# Side-chain recognition between a minibinder and a DUF2513 protein

The target was a DUF2513 domain-containing protein from Micromonosporaceae.

Target sequence: MGAGDWNWNDAWIFVSAVIAERLERDRALHAALPVSGATLADLLAAADFLHHSVPNRTDLEESIRRLAGAGLITVEDDIIEVASAGEQLWRTRPFSGLSSAVMTLQAQLNRAAQPGYTDWTLSENVYTAAVREYSHRLADGR

Starting minibinder sequence: MDEEEMKKIIKEAKEQFDELFEKAVDEPDVEDIIYVFLFQVYIKFRRIYIRNGSNLDLKEFIKELEEYMVKKLKEKLEE

Modelled complex:
């Protein structure tokens, strides 16, 4: 794979992972709890914030596989964290404002990284549960 | 009533952002702080949107707040 192999969905999911992890970090610090990674529901919420839609299961699985395979994120027990390489890539991106953040990150990915592969799987049951959890948070005001 | 509620939330959010920004502006992660703040406001707007259906122009309210915040950040960077 060469330069330009990252698609818009890959960038969308990566920015979502960063925002979701930052929110989890902020919540943990305010509650004096250990910092942990983002759940899939947290990720879906951030994706909805960024693009006003929730990614479908297949697109989400593919982008997580590519990002994790490139070492930009880690996924353990469906908990997502931004890895050191992902943090470095995020910190070196040009500032662009929220409306251009995904497009700007896609350009940074294409300059600085190559997509990878991992055998992580997102089952329908896990995906549906995450979507349902996000919907419940909206209804309950959490 | 929902448009007035959103205008009030935006006004309060700008005030809250001004306080946050003053403390965070020199931090290396100021952009991350801005994104988290916007996300939290978006969740409030999402709840209003759900209560009232799809009649609200949620994108325009979020865009107004984002423009305010980006303008302040750009002014800092140009000092």
């Amino acid at each position: 794979m060469g330069a330009g192999d990252w698609n818009w969905n890959d960038a969308w999911i990566f920015v979502s992972a960063v925002i979701a992890e930052r929110l989890e970090r902020d919540r943990a610090l305010h509650a004096a709890l250990p910092v942990s990674g983002a759940t899939l529901a947290d990720l879906l919420a951030a994706a909805d914030f960024l693009h006003h839609s929730v990614p479908n299961r297949t697109d989400l699985e593919e982008s997580i596989r590519r990002l994790a395979g490139a070492g930009l994120i880690t996924v353990e027990d469906d908990i997502i964290e931004v890895a050191s390489a992902g943090e470095q890539l995020w910190r070196t991106r040009p500032f662009s404002g929220l409306s251009s953040a995904v497009m700007t990150l896609q350009a940074q990915l294409n300059r600085a990284a190559q997509p990878g592969y991992t055998d992580w799987t997102l089952s329908e049951n896990v995906y549906t549960a995450a979507v349902r959890e996000y919907s419940h948070r909206l209804a309950d005001g959490r | 009533m929902d448009e007035e509620e959103m205008k009030k939330i935006i006004k309060e959010a700008k005030e809250q952002f001004d306080e946050l920004f003053e403390k965070a502006v020199d931090e290396p992660d100021v952009e991350d702080i801005i994104y988290v703040f916007l996300f939290q406001v978006y969740i409030k707007f999402r709840r209003i949107y759900i209560r009232n259906g799809s009649n609200l122009d949620l994108k325009e309210f979020i865009k107004e707040l984002e423009e305010y915040m980006v303008k302040k950040l750009k002014e800092k960077l140009e000092e």

All structures and binding outcomes described here were computed predictions, not measurements.

## The middle of helix 2

In the first round, lysine in place of the binder's Leu38 and arginine in place of its Phe39 were predicted to make binding far weaker. Both positions lay on helix 2. Leu38 had rested against the target's Phe49 and Leu98, while Phe39 had occupied a hydrophobic patch formed by target Ile19, Leu23, Ala45, Ala46 and Phe49. The variant could not be placed reliably on the target, probably because burying charges costs them their hydration and this patch offered no compensation.

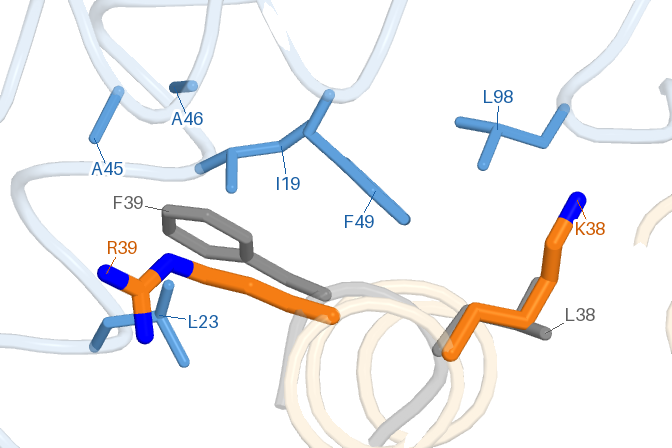
Arginine in place of Phe39 and lysine in place of Leu38, with old side chains gray, new ones orange, and target residues including Ile19, Phe49 and Leu98 blue. Only one of the repeated predictions is pictured each time, with dashes for its possible hydrogen bonds; the text goes by what most predictions agree on, which may be fewer bonds.

Predicted affinity with leucine in place of Val36 was about unchanged. Valine had touched the target's Arg22 and Leu23, whereas leucine reached its Leu23 and Asp26. The binder's Phe39 and Gln40 lost some packing, so the longer side chain appeared merely to rearrange contacts. The starting sequence remained the best design so far.

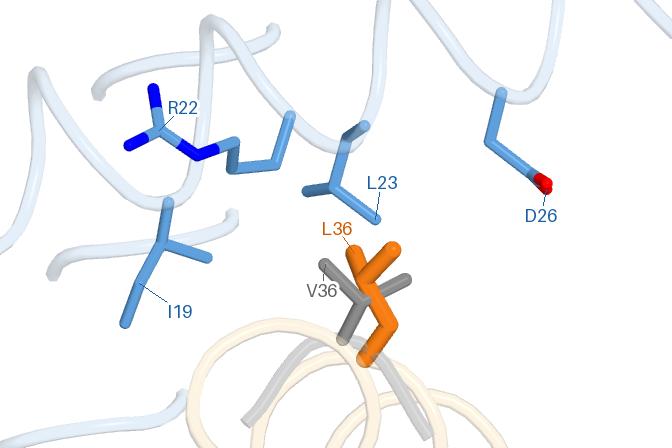
Leucine in place of Val36, beside target Ile19, Arg22, Leu23 and Asp26.

## The two ends of helix 2

For phenylalanine in place of Arg47, the computed verdict was a roughly equivalent binder. Arginine, late in the helix, had lain against target Leu138 and Gly141, and the ring lay along target Ala139, Asp140 and Gly141. Binder Gln40 gained a hydrogen bond to target Asp26, while binder Tyr42 lost one to target His52. The substitution was not kept.

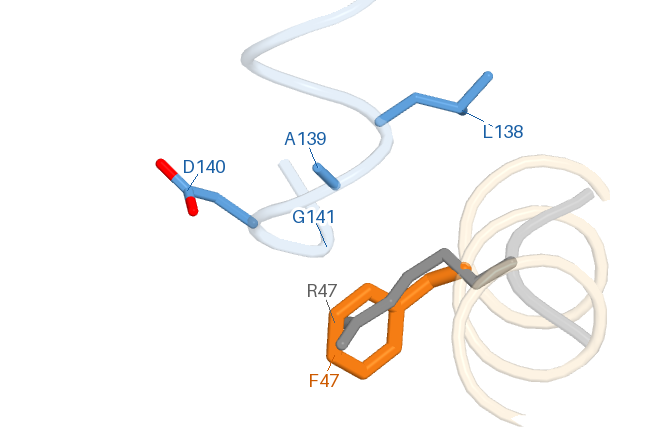
Phenylalanine in place of Arg47, beside target Leu138 through Gly141.

With arginine in place of Glu31 and leucine in place of Tyr35, the binder was predicted to grip the target better. Glu31, early in the helix, had formed a salt bridge with target Arg93. Arginine instead hydrogen-bonded to the backbone of target Arg93 and Pro94 and kept the contact with Phe95 in that loop. This brought like charges together, although a new salt bridge from binder Asp32 to target Arg93 may have eased the repulsion.

Leu35 retained tyrosine's contacts with target Ile19 and Trp90 and exchanged target Leu98 for Phe49. Neither substitution could be credited alone, and both entered the best design so far.

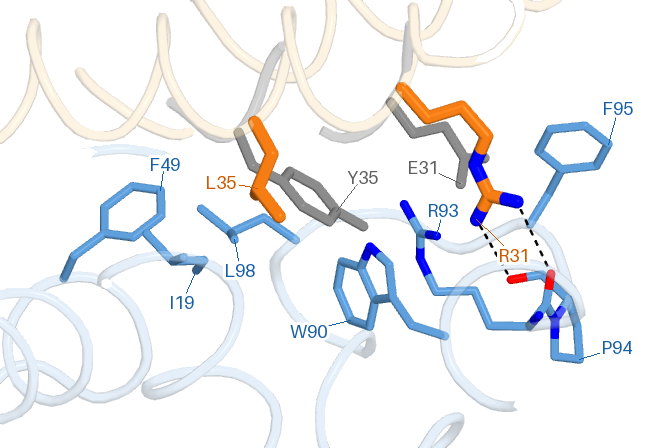
Leucine in place of Tyr35 and arginine in place of Glu31, with target residues including Phe49, Trp90, Arg93 and Pro94.

The modelled call for tryptophan in place of Leu35 and methionine in place of Arg47 was essentially no change. Tryptophan stayed against target Trp90 but traded the target's Ile19 and Phe49 for its Leu98 and Ala101. Methionine kept only target Leu138, giving up Gly141 and a hydrogen bond that arginine now made to the backbone of target Arg142. Gains and losses may have cancelled, and neither substitution was retained.

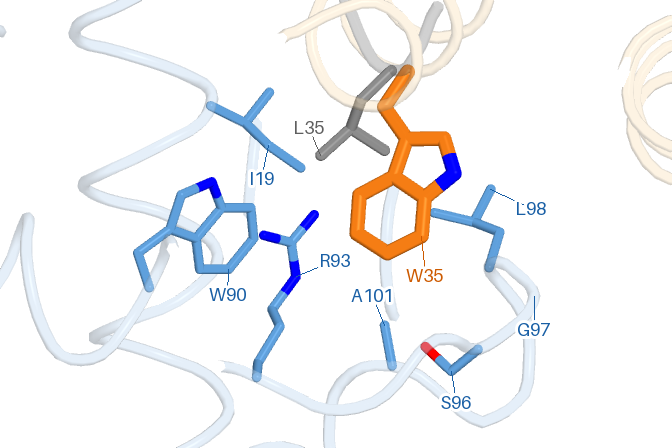
Tryptophan in place of Leu35, with target residues including Ile19, Trp90, Leu98 and Ala101.

## Around the target's Trp90 and the adjoining loop

Putting glutamate in place of Arg31 and valine in place of Glu66 was expected to weaken binding. Position 31 recovered its salt bridge with target Arg93 but lost its backbone hydrogen bonds. On helix 3, Glu66 had lain against target Gly97 and Leu98 and bonded to the latter's backbone, whereas valine only grazed Leu98. Both substitutions thus removed bonds to the loop's main chain, a plausible cause of the decline, and both were dropped.

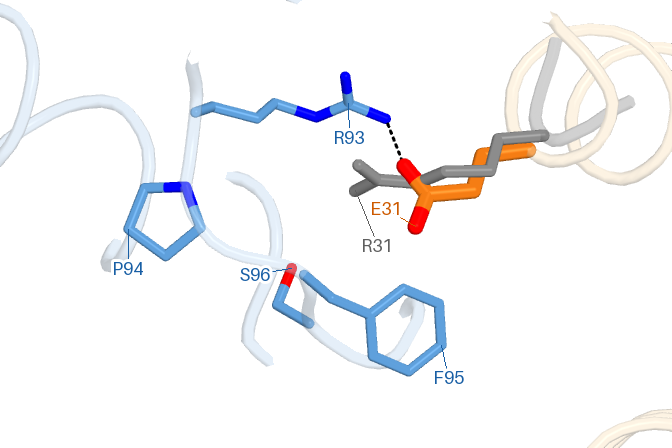
Glutamate in place of Arg31, beside target Arg93 through Ser96.

Computed affinity with valine in place of Asp32 turned out far lower. Aspartate had formed salt bridges with the target's Arg22 and Arg93 and a hydrogen bond with its Trp90. Valine could supply neither charge nor an acceptor, and no dependable bound arrangement emerged. As a lone substitution, it pointed to Asp32 as a polar anchor, and the aspartate stayed.

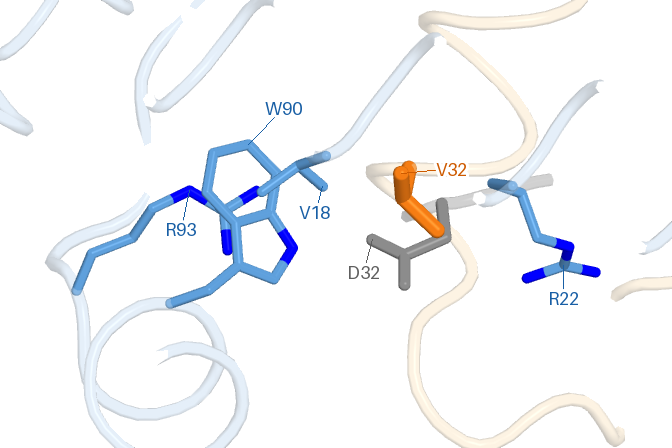
Valine in place of Asp32, among target Val18, Arg22, Trp90 and Arg93.

## The surface around the target's Phe49

Methionine in place of Leu38, with leucine in place of Tyr42, gave a binder predicted to be impaired. Leu38 had contacted target Phe49, while methionine only brushed target Leu98. Tyr42 had fitted against the target's Asp48, Phe49 and His52, hydrogen-bonding to the Asp48 backbone and to His52, but leucine met only target Leu98. Fresh packing by neighbouring binder residues apparently did not compensate. The missing ring and hydroxyl were a likely cause, though not an isolated one, and the pair was discarded.

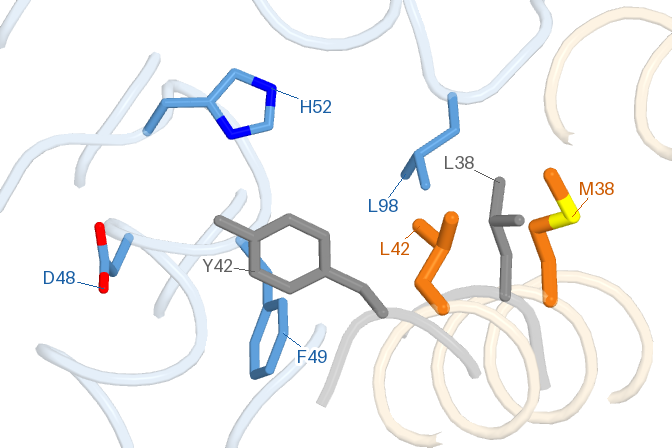
Leucine in place of Tyr42 and methionine in place of Leu38, with target Asp48, Phe49, His52 and Leu98.

With methionine in place of Asp32 and isoleucine in place of Phe39, the modelled grip was far worse. No trustworthy complex was obtained, and neither substitution was kept. Losing the carboxylate that paired with target Arg22 and Arg93 might have been enough, as the valine result suggested. The round therefore left open whether isoleucine could fill the hydrophobic patch.

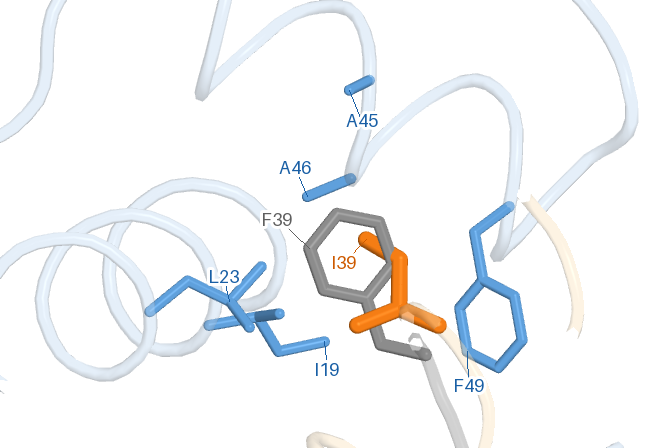
Isoleucine in place of Phe39, among target Ile19, Leu23, Ala45, Ala46 and Phe49.

## The target's C-terminal segment

The predicted call for glutamine in place of Arg47 and valine in place of Ile50 was a gain. Glutamine kept the contacts with target Leu138 and Gly141 but lost the backbone bond to target Arg142. Valine touched target Leu138 as isoleucine had, and binder Gln40 regained contact with target Leu23. These small shifts did not clearly explain the improvement. Both substitutions joined the best design so far.

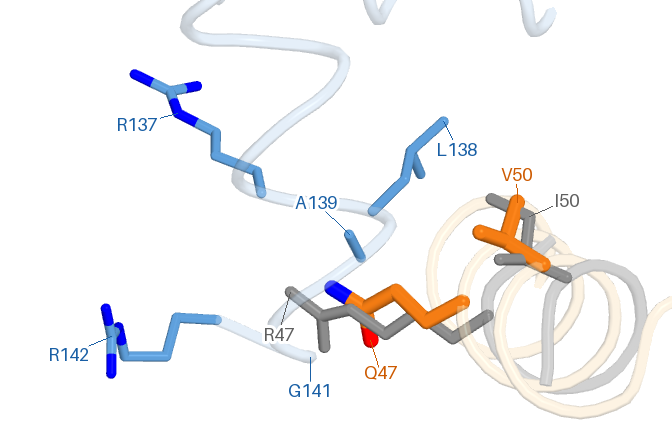
Glutamine in place of Arg47 and valine in place of Ile50, with target residues including Leu138, Gly141 and Arg142.

Introducing leucine in place of Ile43 was expected to make little difference to binding. Isoleucine by then leaned on target Tyr134, while leucine made only glancing contacts with that residue and the target's Leu23, Arg27, Ala45 and Leu138. The site seemed to tolerate either branching pattern, and isoleucine stayed.

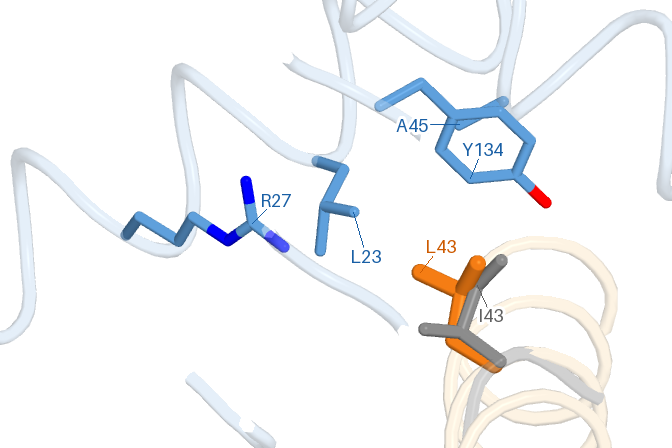
Leucine in place of Ile43, near target Leu23, Arg27, Ala45 and Tyr134.

## Hydrogen bonds to the target's backbone

Predicted affinity with arginine in place of Tyr42 and tyrosine in place of Glu66 was far lower. The original residues had bonded to the backbones of target Asp48 and Leu98, respectively. The variant had no convincing docked position, so its contacts could not be read. A flexible cation may have been a poor replacement for the ring, or a bulky ring for the carboxylate. Neither was carried forward.

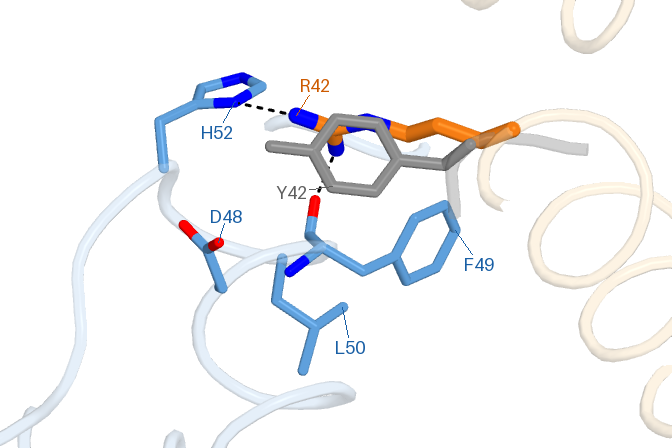
Arginine in place of Tyr42, beside target Asp48, Phe49, Leu50 and His52.

## The flanks and tips of helix 2

For threonine in place of Phe37, the computed verdict was a greatly improved binder. Neither side chain made steady contact with the target. Elsewhere, the binder's own Asp26 gained a salt bridge with target Arg91, its Pro28 settled against that arginine, and its Leu38 regained target Leu98. Binder Asp32 lost its bridge to target Arg93, and binder Leu35 lost target Ile19 and Phe49.

Removing the large ring may have let the binder's helices settle differently, an indirect effect that the contacts could not establish. Thr37 became part of the best design so far.

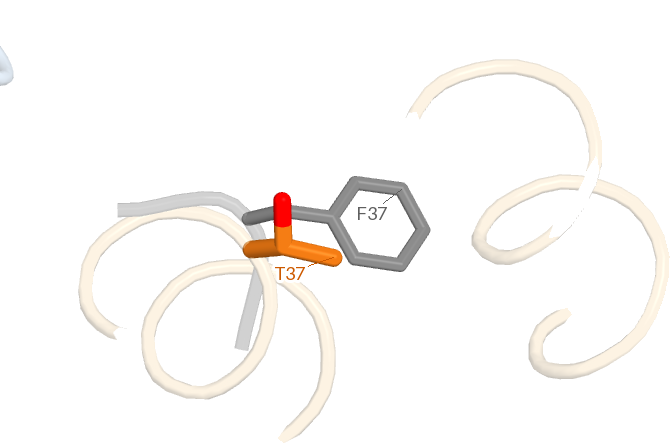
Threonine in place of Phe37, with no target residue close enough to be drawn.

With serine in place of Pro28, the binder was predicted to hold the target about as well. At the start of helix 2, proline's packing against target Arg91 gave way to a hydrogen bond with the same residue. The exchange appeared even, and proline was retained.

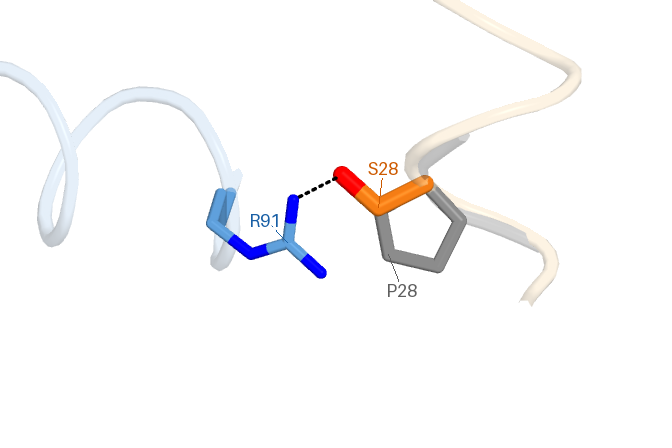
Serine in place of Pro28, beside target Arg91.

The modelled call for leucine in place of Val36, tried in this newer background, was no appreciable change. Valine had touched only target Arg22. Leucine added the target's Leu23 and Asp26, and binder Gln40 hydrogen-bonded to that aspartate. Broader contact brought no evident advantage, so valine stayed.

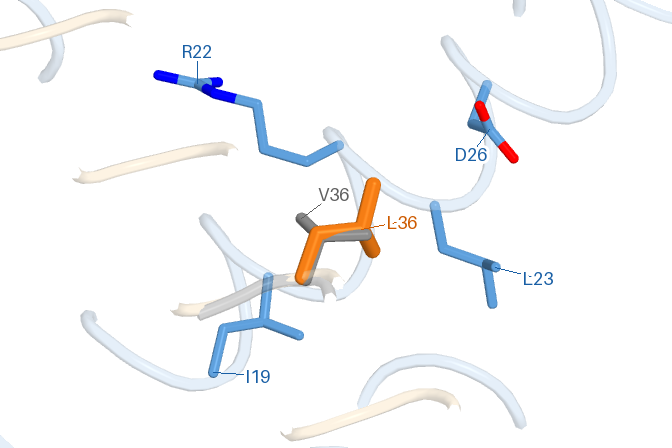
Leucine in place of Val36, with target Ile19, Arg22, Leu23 and Asp26.

Adding tryptophan in place of Gln40 and tyrosine in place of Gln47 was predicted to weaken binding. Gln40 had only skimmed target Leu23 and Asp26, and tryptophan pressed against Leu23. Tyrosine lay along target Ala139 through Gly141, surrendering target Leu138 and the hydrogen bond that Gln47 by then made to the backbone of target Arg137. Binder Val36, Phe39 and Ile43 all lost contacts, suggesting that the added bulk disturbed the seating of the helix. Both substitutions were set aside.

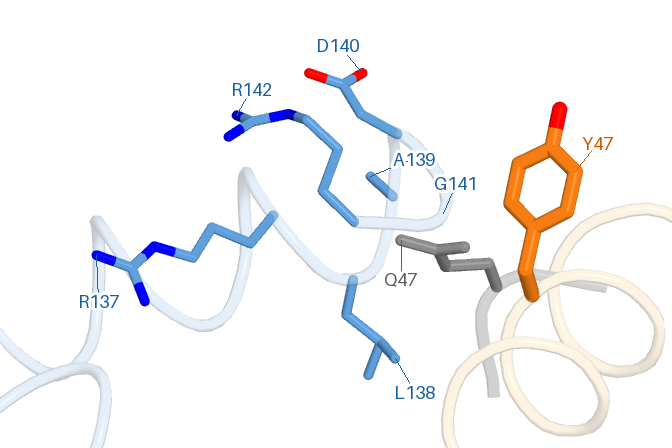
Tyrosine in place of Gln47, beside target Arg137 through Arg142.

## The interface as a whole

The best design overall carried Arg31, Leu35, Thr37, Gln47 and Val50. It was predicted to bind far better than the starting design, through a confidently modelled interface.

Final sequence: MDEEEMKKIIKEAKEQFDELFEKAVDEPDVRDIILVTLFQVYIKFRQIYVRNGSNLDLKEFIKELEEYMVKKLKEKLEE

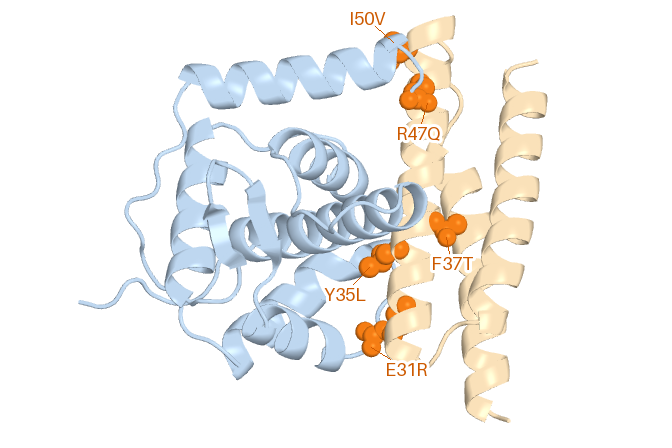
The final complex, with the target pale blue, the binder pale orange, and side chains that differ from the start as orange spheres.

The predictions favored a helix with a hydrophobic centre and polar anchors on either side. At the centre, binder Leu38 and Phe39 covered the surface around target Phe49. On one side, binder Asp32, the anchor best supported by a single substitution, met target Arg22 and Trp90. On the other, binder Tyr42 offered a ring and a hydroxyl to target Asp48 and His52. The target's loop appeared to suit backbone hydrogen bonds from binder Arg31 and Glu66. Binder Asp26 and Asp29 paired with target Arg91, and binder Arg46 with target Asp48, although these positions were never varied.

The predictions also favored Leu35 together with Arg31, the smaller Gln47 and Val50 as a pair, and threonine over phenylalanine at position 37, outside the contact surface. They argued against charges in the hydrophobic centre, a nonpolar residue at 32, combinations that removed Tyr42 or Glu66, and large aromatics at 40 and 47 together.